# Minibinder edits against a fructose-specific EIIB component

The binder covered a loop rich in basic side chains and an adjacent, largely hydrophobic helix face on its target, the PTS system fructose-specific EIIB component from Bacillota. Every structure and binding outcome here came from prediction, with nothing measured.

Target sequence: MGNVPNIVLTRVDNRLIHGQVATNWLKTYNANLCIVADDAVAEDSMQQTLLKLAAGNMQIRFFTIQKTIDIIYKASPSQKIAIICRTPIQVAKLVAGNVPITTVNIGNMHDDEGKKKLQRTVYADAEEIAAMKELIDKGVTVEYRMLPKDHSINMAALL

Starting binder, 88 residues: SNNSSALRFFLAVIKMLRKQLKAMAANGQSPEAMEKVRKLLQAAIKGAQKAENGDDVSEDLRDELEDMLQDYIEARRASGDGFSALEQ

Co-folded model of the target and the binder:
């Protein structure tokens, strides 16, 4: 039985779940399970507590990247899964592990030393740009939108 | 409002930070480290007061506090000072 998980949203946000914007995305895509896929957060109970509070009543799980790969095909058909990562590098690892992601929303990638501005809320270094290019090469749509209703910008033209 | 999601968030953060401060004091954490947490606690208390009064600014204060808390948690992890009262 090829049980393909129903991944309704994959989003990159360096704050993971932050403010009403994150919950608006989860609601718009009708997610009923949120997986935060981040190795550091998977072992940090204080950060997990904060993210649970920010997510409100959303069912949320904190997994490493490898754990997400290992369990994603065990999801039930009734689960409408949102995957949240800090960076496109993490998403590229999930795709390389056969997580069936078709679209990635780049929401927030904040500035830091050596980063290039690609959009109003998106700064990327060479490794992050390479990860987005890798996703695109594998047929994944990489888009920028601040709000679910905004016009989608295909990041391929900006890389 | 009295039961808004913002008020629930601030009250939960206040509880978390008070627990953190108590454990830090018992563990002999530096006055400087404890002062950082006290500033976060004061921001959470201000946010709760604004949310309780139905003040529109409470959602902005929640966003700001979330940023401050994530900065604090990540800085602690990066410096190797990983003390947390929330550990099992």

The binder's third helix ran from the target loop bearing Arg15 and His18 across to target Gln47 and Arg86. Its first helix lay against Met46, Thr49, Leu50 and Leu53 on the target helix. Each mutant was made from, and compared with, the best design so far, called the incumbent. Residues below are the binder's unless assigned to the target.

## Ser5Lys + Glu66His

The calculation strongly disfavored Ser5Lys + Glu66His. Position 5, in helix 1, made no lasting contact either way. In helix 3, His66 still leaned on target His18 and reached Leu50 and Ala54, but gave up the glutamate's hydrogen bond to the target Gly19 backbone. Asp63 and Asp67 also lost their bonds to target His18, so a loosened hold on the loop may explain the result.

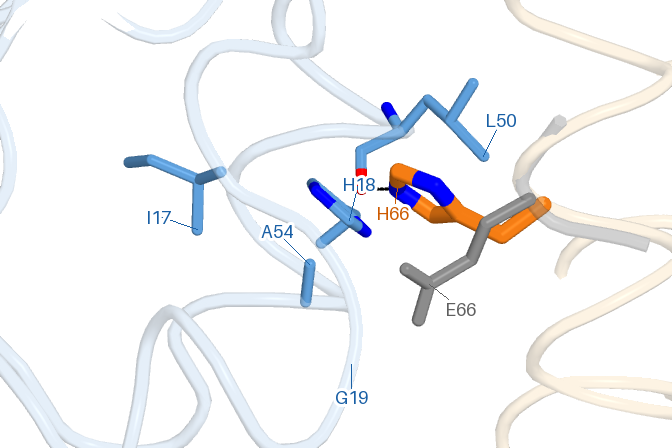
Glu66His beside target His18, Gly19, Leu50 and Ala54, with the old side chain gray, the new one orange and the target blue. Only one of the repeated predictions is pictured each time, with dashes for its possible hydrogen bonds; only those that persist from model to model count as bonds in the text.

## Gln70Trp + Ser84Asp

Gln70Trp + Ser84Asp was expected neither to help nor to hurt, and the incumbent stayed. Gln70 had hydrogen-bonded to the target Arg15 backbone; the broad indole instead lay against target Arg15, Leu16, Gln47, Leu50, Leu51 and Arg86. Asp84, in helix 4, made no stable contact. Lost polar interactions, including Glu74's salt bridge to target Arg15, may have offset the extra packing.

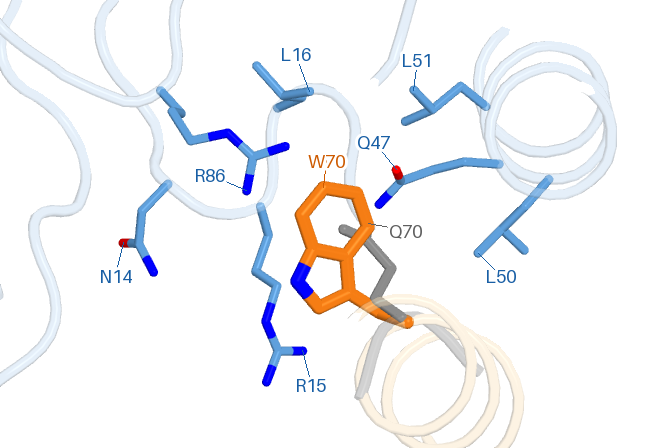
Gln70Trp among target Arg15, Leu16, Gln47, Leu50, Leu51 and Arg86.

## Phe9Ile + Ser84Gly

The predicted effect of Phe9Ile + Ser84Gly was strongly negative, and the binder could not be placed reliably. Phe9, in helix 1, had covered target Leu50 and Leu53, which a shorter, branched side chain might fail to reach. Ser84 had only grazed the target, though glycine could have destabilized helix 4.

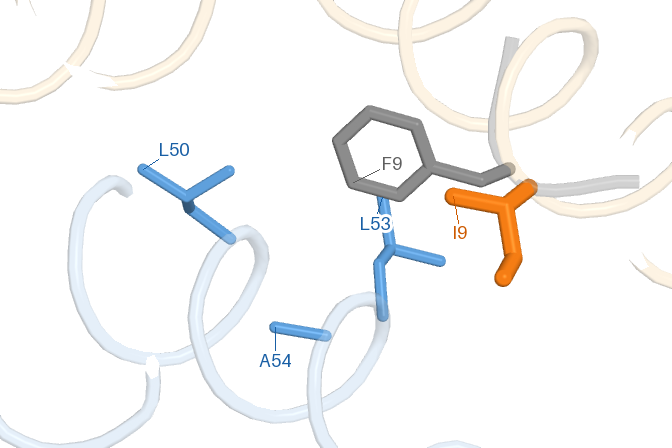
Phe9Ile laid onto the earlier pose, near target Leu50, Leu53 and Ala54.

## Met16Trp + Glu74His

Met16Trp + Glu74His was expected to hurt considerably. Trp16 kept the methionine's contacts with target Met46 and Thr49 and added Leu53, while its helix 1 neighbors Phe9 and Ala12 lost some packing. His74 replaced salt bridges to target Arg15 and Arg86 with no lasting contact. Removing an acid beside those arginines was a plausible cost, as was the ring's bulk.

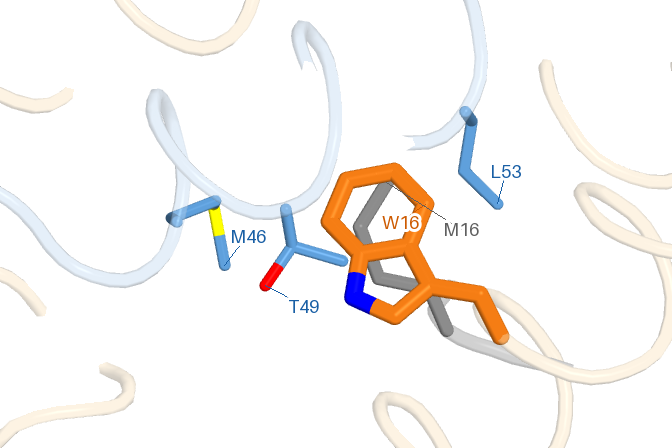
Met16Trp against target Met46, Thr49 and Leu53.

## Glu74Ala + Arg76Phe

Glu74Ala + Arg76Phe was heavily disfavored by the calculation, which found no dependable binding position. Alanine could not supply Glu74's salt bridges to target Arg15 and Arg86, whereas Arg76 had only brushed target Met46. This again suggested a need for the acid, although the edits were not separated.

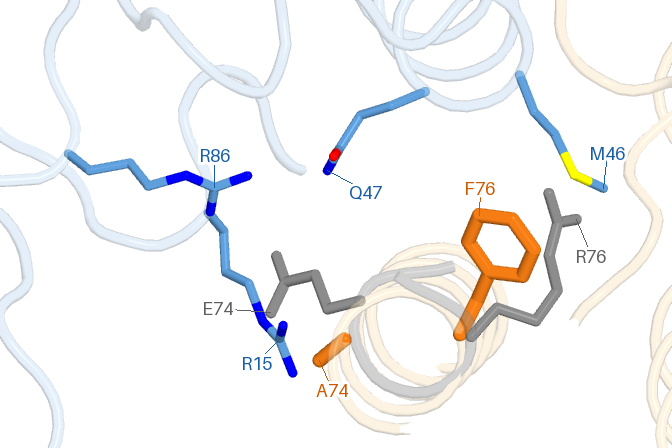
Glu74Ala + Arg76Phe laid onto the earlier pose, near target Arg15, Met46, Gln47 and Arg86.

## Glu66Lys + Asp67Leu

For Glu66Lys + Asp67Leu the predicted effect was sharply negative, with no trustworthy model of the complex. Glu66 had bonded to the target Gly19 backbone, and Asp67 to target Arg15 and His18. Replacing these acids with a cation and a hydrocarbon probably suited the basic loop poorly.

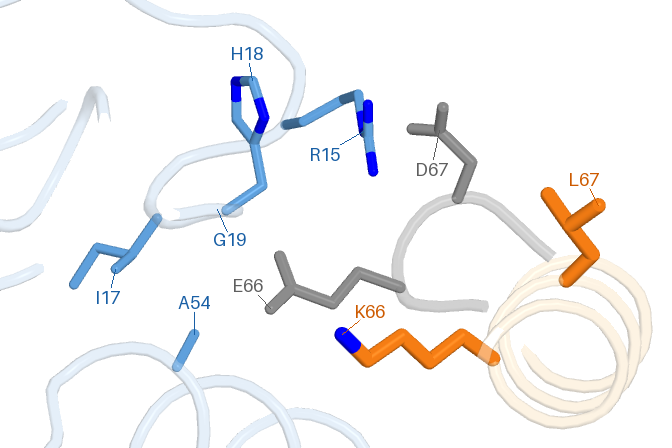
Glu66Lys + Asp67Leu near target Arg15, His18 and Gly19.

## Met16Asp + Asp67Phe

The calculation weighed heavily against Met16Asp + Asp67Phe and left the binder's placement uncertain. A short, charged side chain replaced the methionine lying on target Met46 and Thr49, while an uncharged ring replaced the partner of target Arg15. Either mismatch could have been enough.

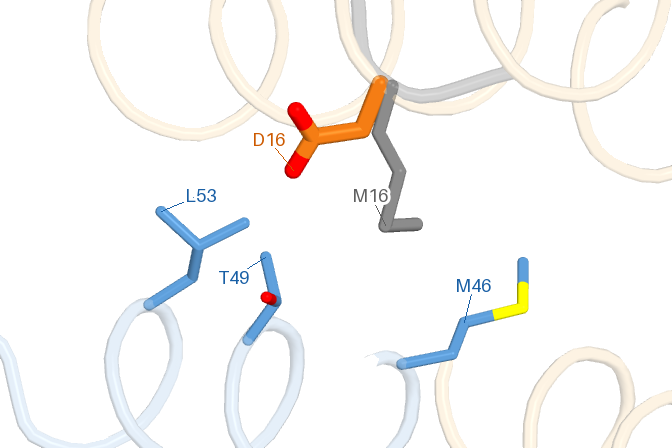
Met16Asp laid onto the earlier pose, near target Met46, Thr49 and Leu53.

## Gln20Phe + Arg62Val

Gln20Phe + Arg62Val was expected to hurt badly. In helix 1, Phe20 settled on target Met46, which the glutamine had only skimmed. In helix 3, Val62 lost the arginine's faint contact with target Leu53 and Ala54. Asp63 and Asp67 lost their bonds to target His18, which may have outweighed the hydrophobic gain.

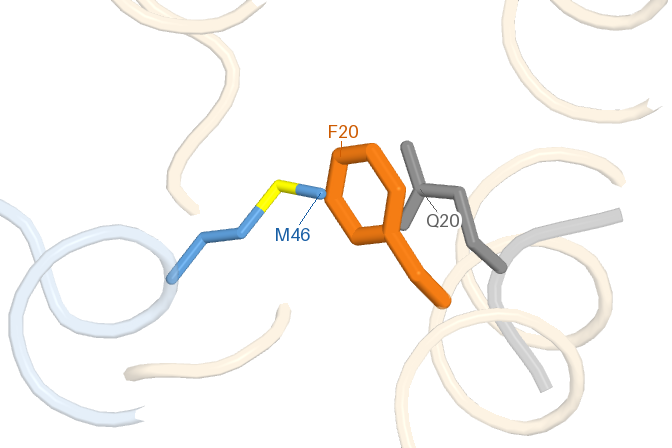
Gln20Phe beside target Met46.

## Met16Asn + Asp63Asn

A large negative effect was predicted for Met16Asn + Asp63Asn, and no reliable complex emerged. Asn16 offered a short polar group where methionine had covered target Met46 and Thr49. Asp63's hydrogen bond to target His18 involved backbone, so asparagine might have kept it, but the edit removed negative charge near the basic loop.

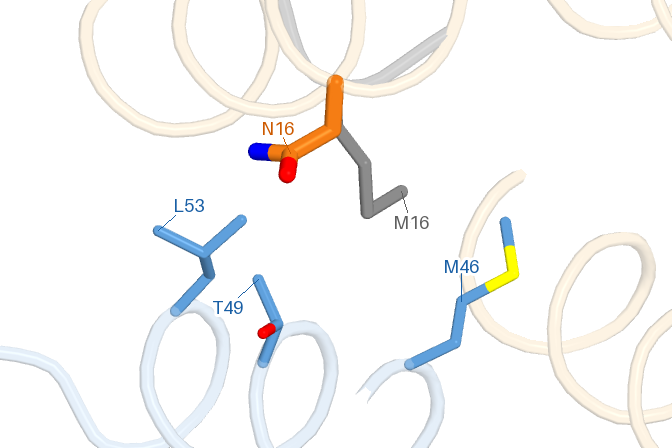
Met16Asn laid onto the earlier pose, near target Met46, Thr49 and Leu53.

## Glu66His + Gln70Trp

The calculation favored Glu66His + Gln70Trp, and this mutant became the incumbent. His66 hydrogen-bonded to the target Ile17 backbone in place of Gly19 and rested on target His18 and Leu50. Trp70 again spread between the target's loop and helix, and Glu74 gained a bond to target Gln47. Asp63 and Asp67 lost their bonds to target His18, so that loss was not always decisive.

Neither edit had been favored with its earlier partner. The rings, a helical turn apart, may have complemented each other, or those partners may have masked a benefit.

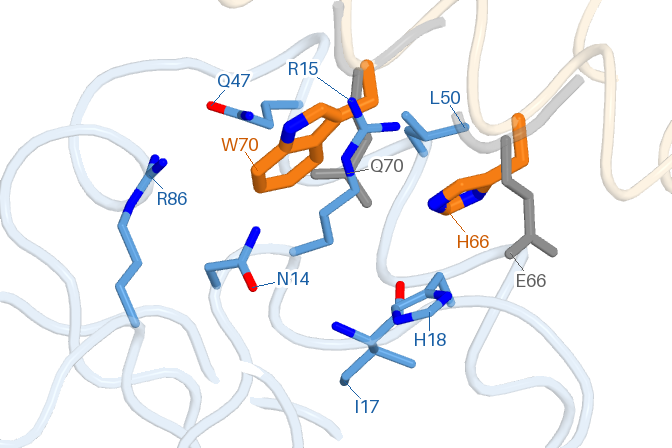
Glu66His + Gln70Trp near target Arg15, Ile17, His18, Gln47, Leu50 and Arg86.

## Ala12Gly + Ser84Asp

Ala12Gly + Ser84Asp had a positive predicted effect, and both edits joined His66 and Trp70 in the incumbent. Gly12 only grazed target Leu53, where alanine had packed, and Asp84 made no lasting contact. However, Phe9 regained target Leu50 and reached Ala54, while Asp63 settled against target His18. Removing the methyl group may have let helix 1 sit closer, but neither edit was tested alone.

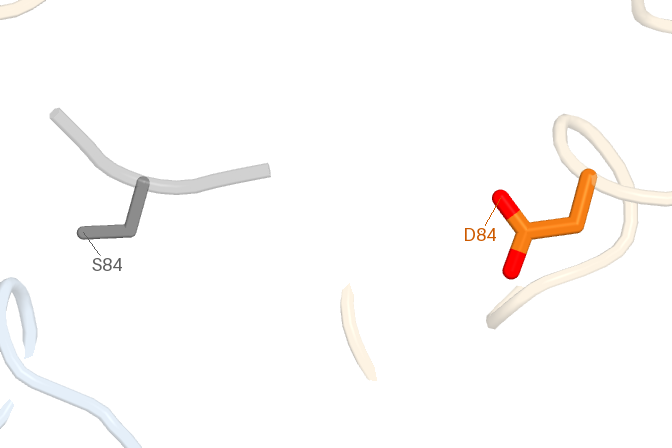
Ser84Asp, with the old binder laid onto the new pose and no target residue close enough to draw.

## Leu86Phe + Glu87Asn

The predicted effect of Leu86Phe + Glu87Asn was about neutral, and neither edit was kept. In the incumbent, these C-terminal positions had no stable hold on the target. Phe86 lay against target Ser45 and Met46, and Asn87 hydrogen-bonded to target Ser45 and the Glu43 backbone. Such peripheral contacts apparently added little.

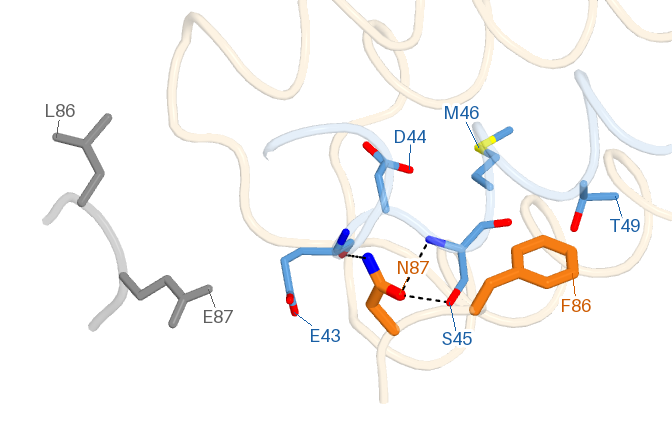
Leu86Phe + Glu87Asn near target Glu43, Ser45 and Met46, with the old binder laid onto the new pose.

## Ile73Arg + Arg77Lys

Ile73Arg + Arg77Lys was expected to hurt severely and gave no credible binding position. Ile73 had nestled against target Met46 and Gln47, an awkward place for a long cation. Arg77 had touched target Ala40, paired with Asp44 and hydrogen-bonded to Gln47. Lysine kept the charge but perhaps could not reproduce that network.

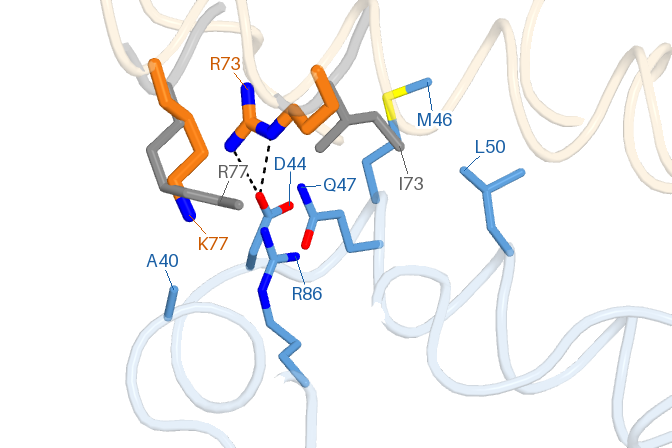
Ile73Arg + Arg77Lys near target Ala40, Asp44, Met46 and Gln47.

## Gly12His + Glu74Asp

Gly12His + Glu74Asp was strongly disfavored by the calculation. His12 pressed on target Leu53 while Phe9 lost target Leu50 and Ala54, consistent with a need for little bulk at position 12. Asp74 lost the glutamate's interactions with target Gln47 and Arg86, suggesting that reach mattered as well as charge.

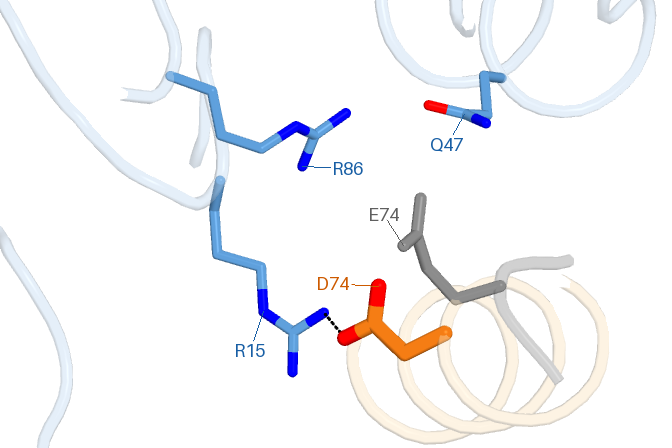
Glu74Asp near target Arg15, Gln47 and Arg86.

## Asp67Ala + Arg76Trp

The predicted effect of Asp67Ala + Arg76Trp was negative. In the incumbent, Asp67 paired with target Arg15 and had recovered its bond to His18; alanine merely brushed target Arg15. Trp76 stayed on target Met46 but gave up the salt bridge that Arg76 by then made with target Asp44. Either lost charge pair could have contributed.

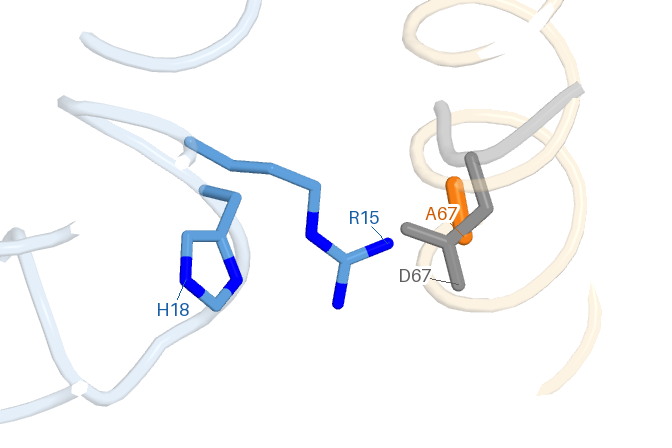
Asp67Ala beside target Arg15 and His18.

## Phe9Val + Asp67Tyr

Phe9Val + Asp67Tyr was expected to hurt greatly, and the binder's position was unresolved. Valine was probably too small to span target Leu50, Leu53 and Ala54 as Phe9 had. Tyrosine could hydrogen-bond but lacked the aspartate's charge for target Arg15.

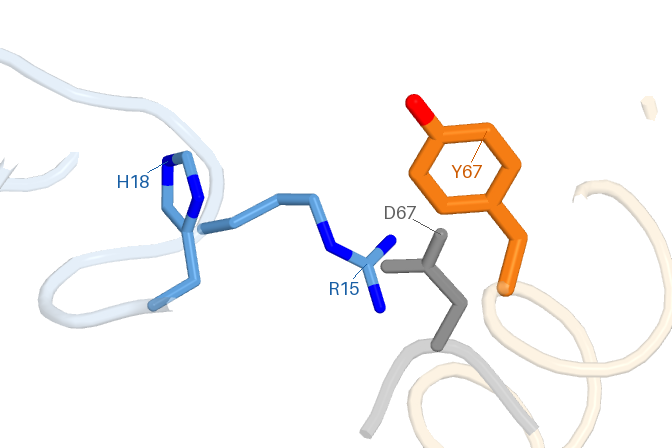
Asp67Tyr beside target Arg15 and His18.

## His66Ser + Trp70Gln

The calculation disfavored His66Ser + Trp70Gln by a wide margin. Ser66 lost the bond to the target Ile17 backbone and scarcely reached target Leu50. Gln70 recovered its bond to the target Arg15 backbone but gave up the indole's packing on the target helix. This supported the value of the rings together without ranking them.

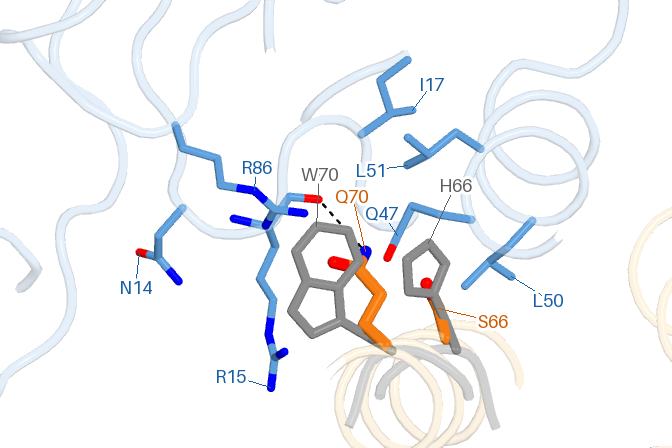
His66Ser + Trp70Gln near target Arg15, Ile17, Gln47, Leu50 and Leu51.

## Leu17Arg + Asp71Glu

Leu17Arg + Asp71Glu had a strongly negative predicted effect and yielded no reliable complex. Leu17 had only skimmed target Met46, and Glu71 kept the charge with which Asp71 paired with target Arg15. The contacts did not explain so large a change; disturbed binder packing or salt-bridge geometry was possible.

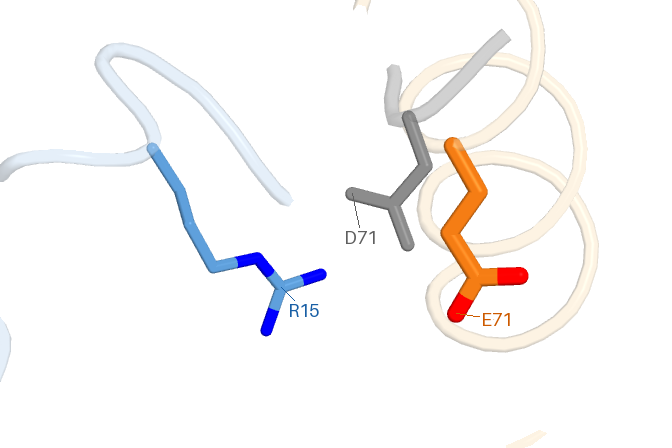
Asp71Glu beside target Arg15.

## The final design

The best design carried Ala12Gly + Glu66His + Gln70Trp + Ser84Asp. Its interface was modelled with confidence, and the calculation favored it strongly over the start.

Final sequence: SNNSSALRFFLGVIKMLRKQLKAMAANGQSPEAMEKVRKLLQAAIKGAQKAENGDDVSEDLRDELHDMLWDYIEARRASGDGFDALEQ

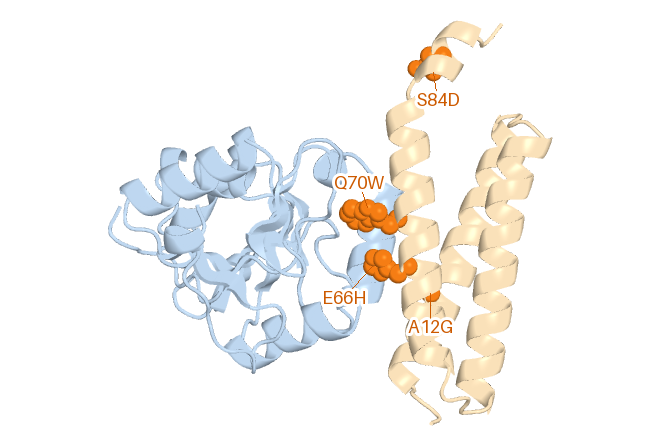
The final complex, with the target pale blue, the binder pale orange and side chains that differ from the start as orange spheres.

## What the predictions favored

Because edits came in pairs, single-position preferences remained inferences. At the center, the predictions favored His66 with Trp70, rings that bridged the target's loop and its Leu50 surface. Around them they favored acids: Asp67 and Asp71 facing target Arg15, and the longer Glu74 reaching target Gln47 and Arg86.

On the target helix, the favored design kept aromatic Phe9 over target Leu50, Leu53 and Ala54, with a very small residue at position 12. Flexible, nonpolar Met16 and compact Ile73 covered target Met46, while Arg76 and Arg77 met target Asp44.

The predictions argued against removing the acids at 67 and 74, shortening Glu74, shrinking Phe9, crowding position 12, or putting polar or charged groups at 16 and 73. Extra contacts from the binder's C-terminal end brought no predicted gain.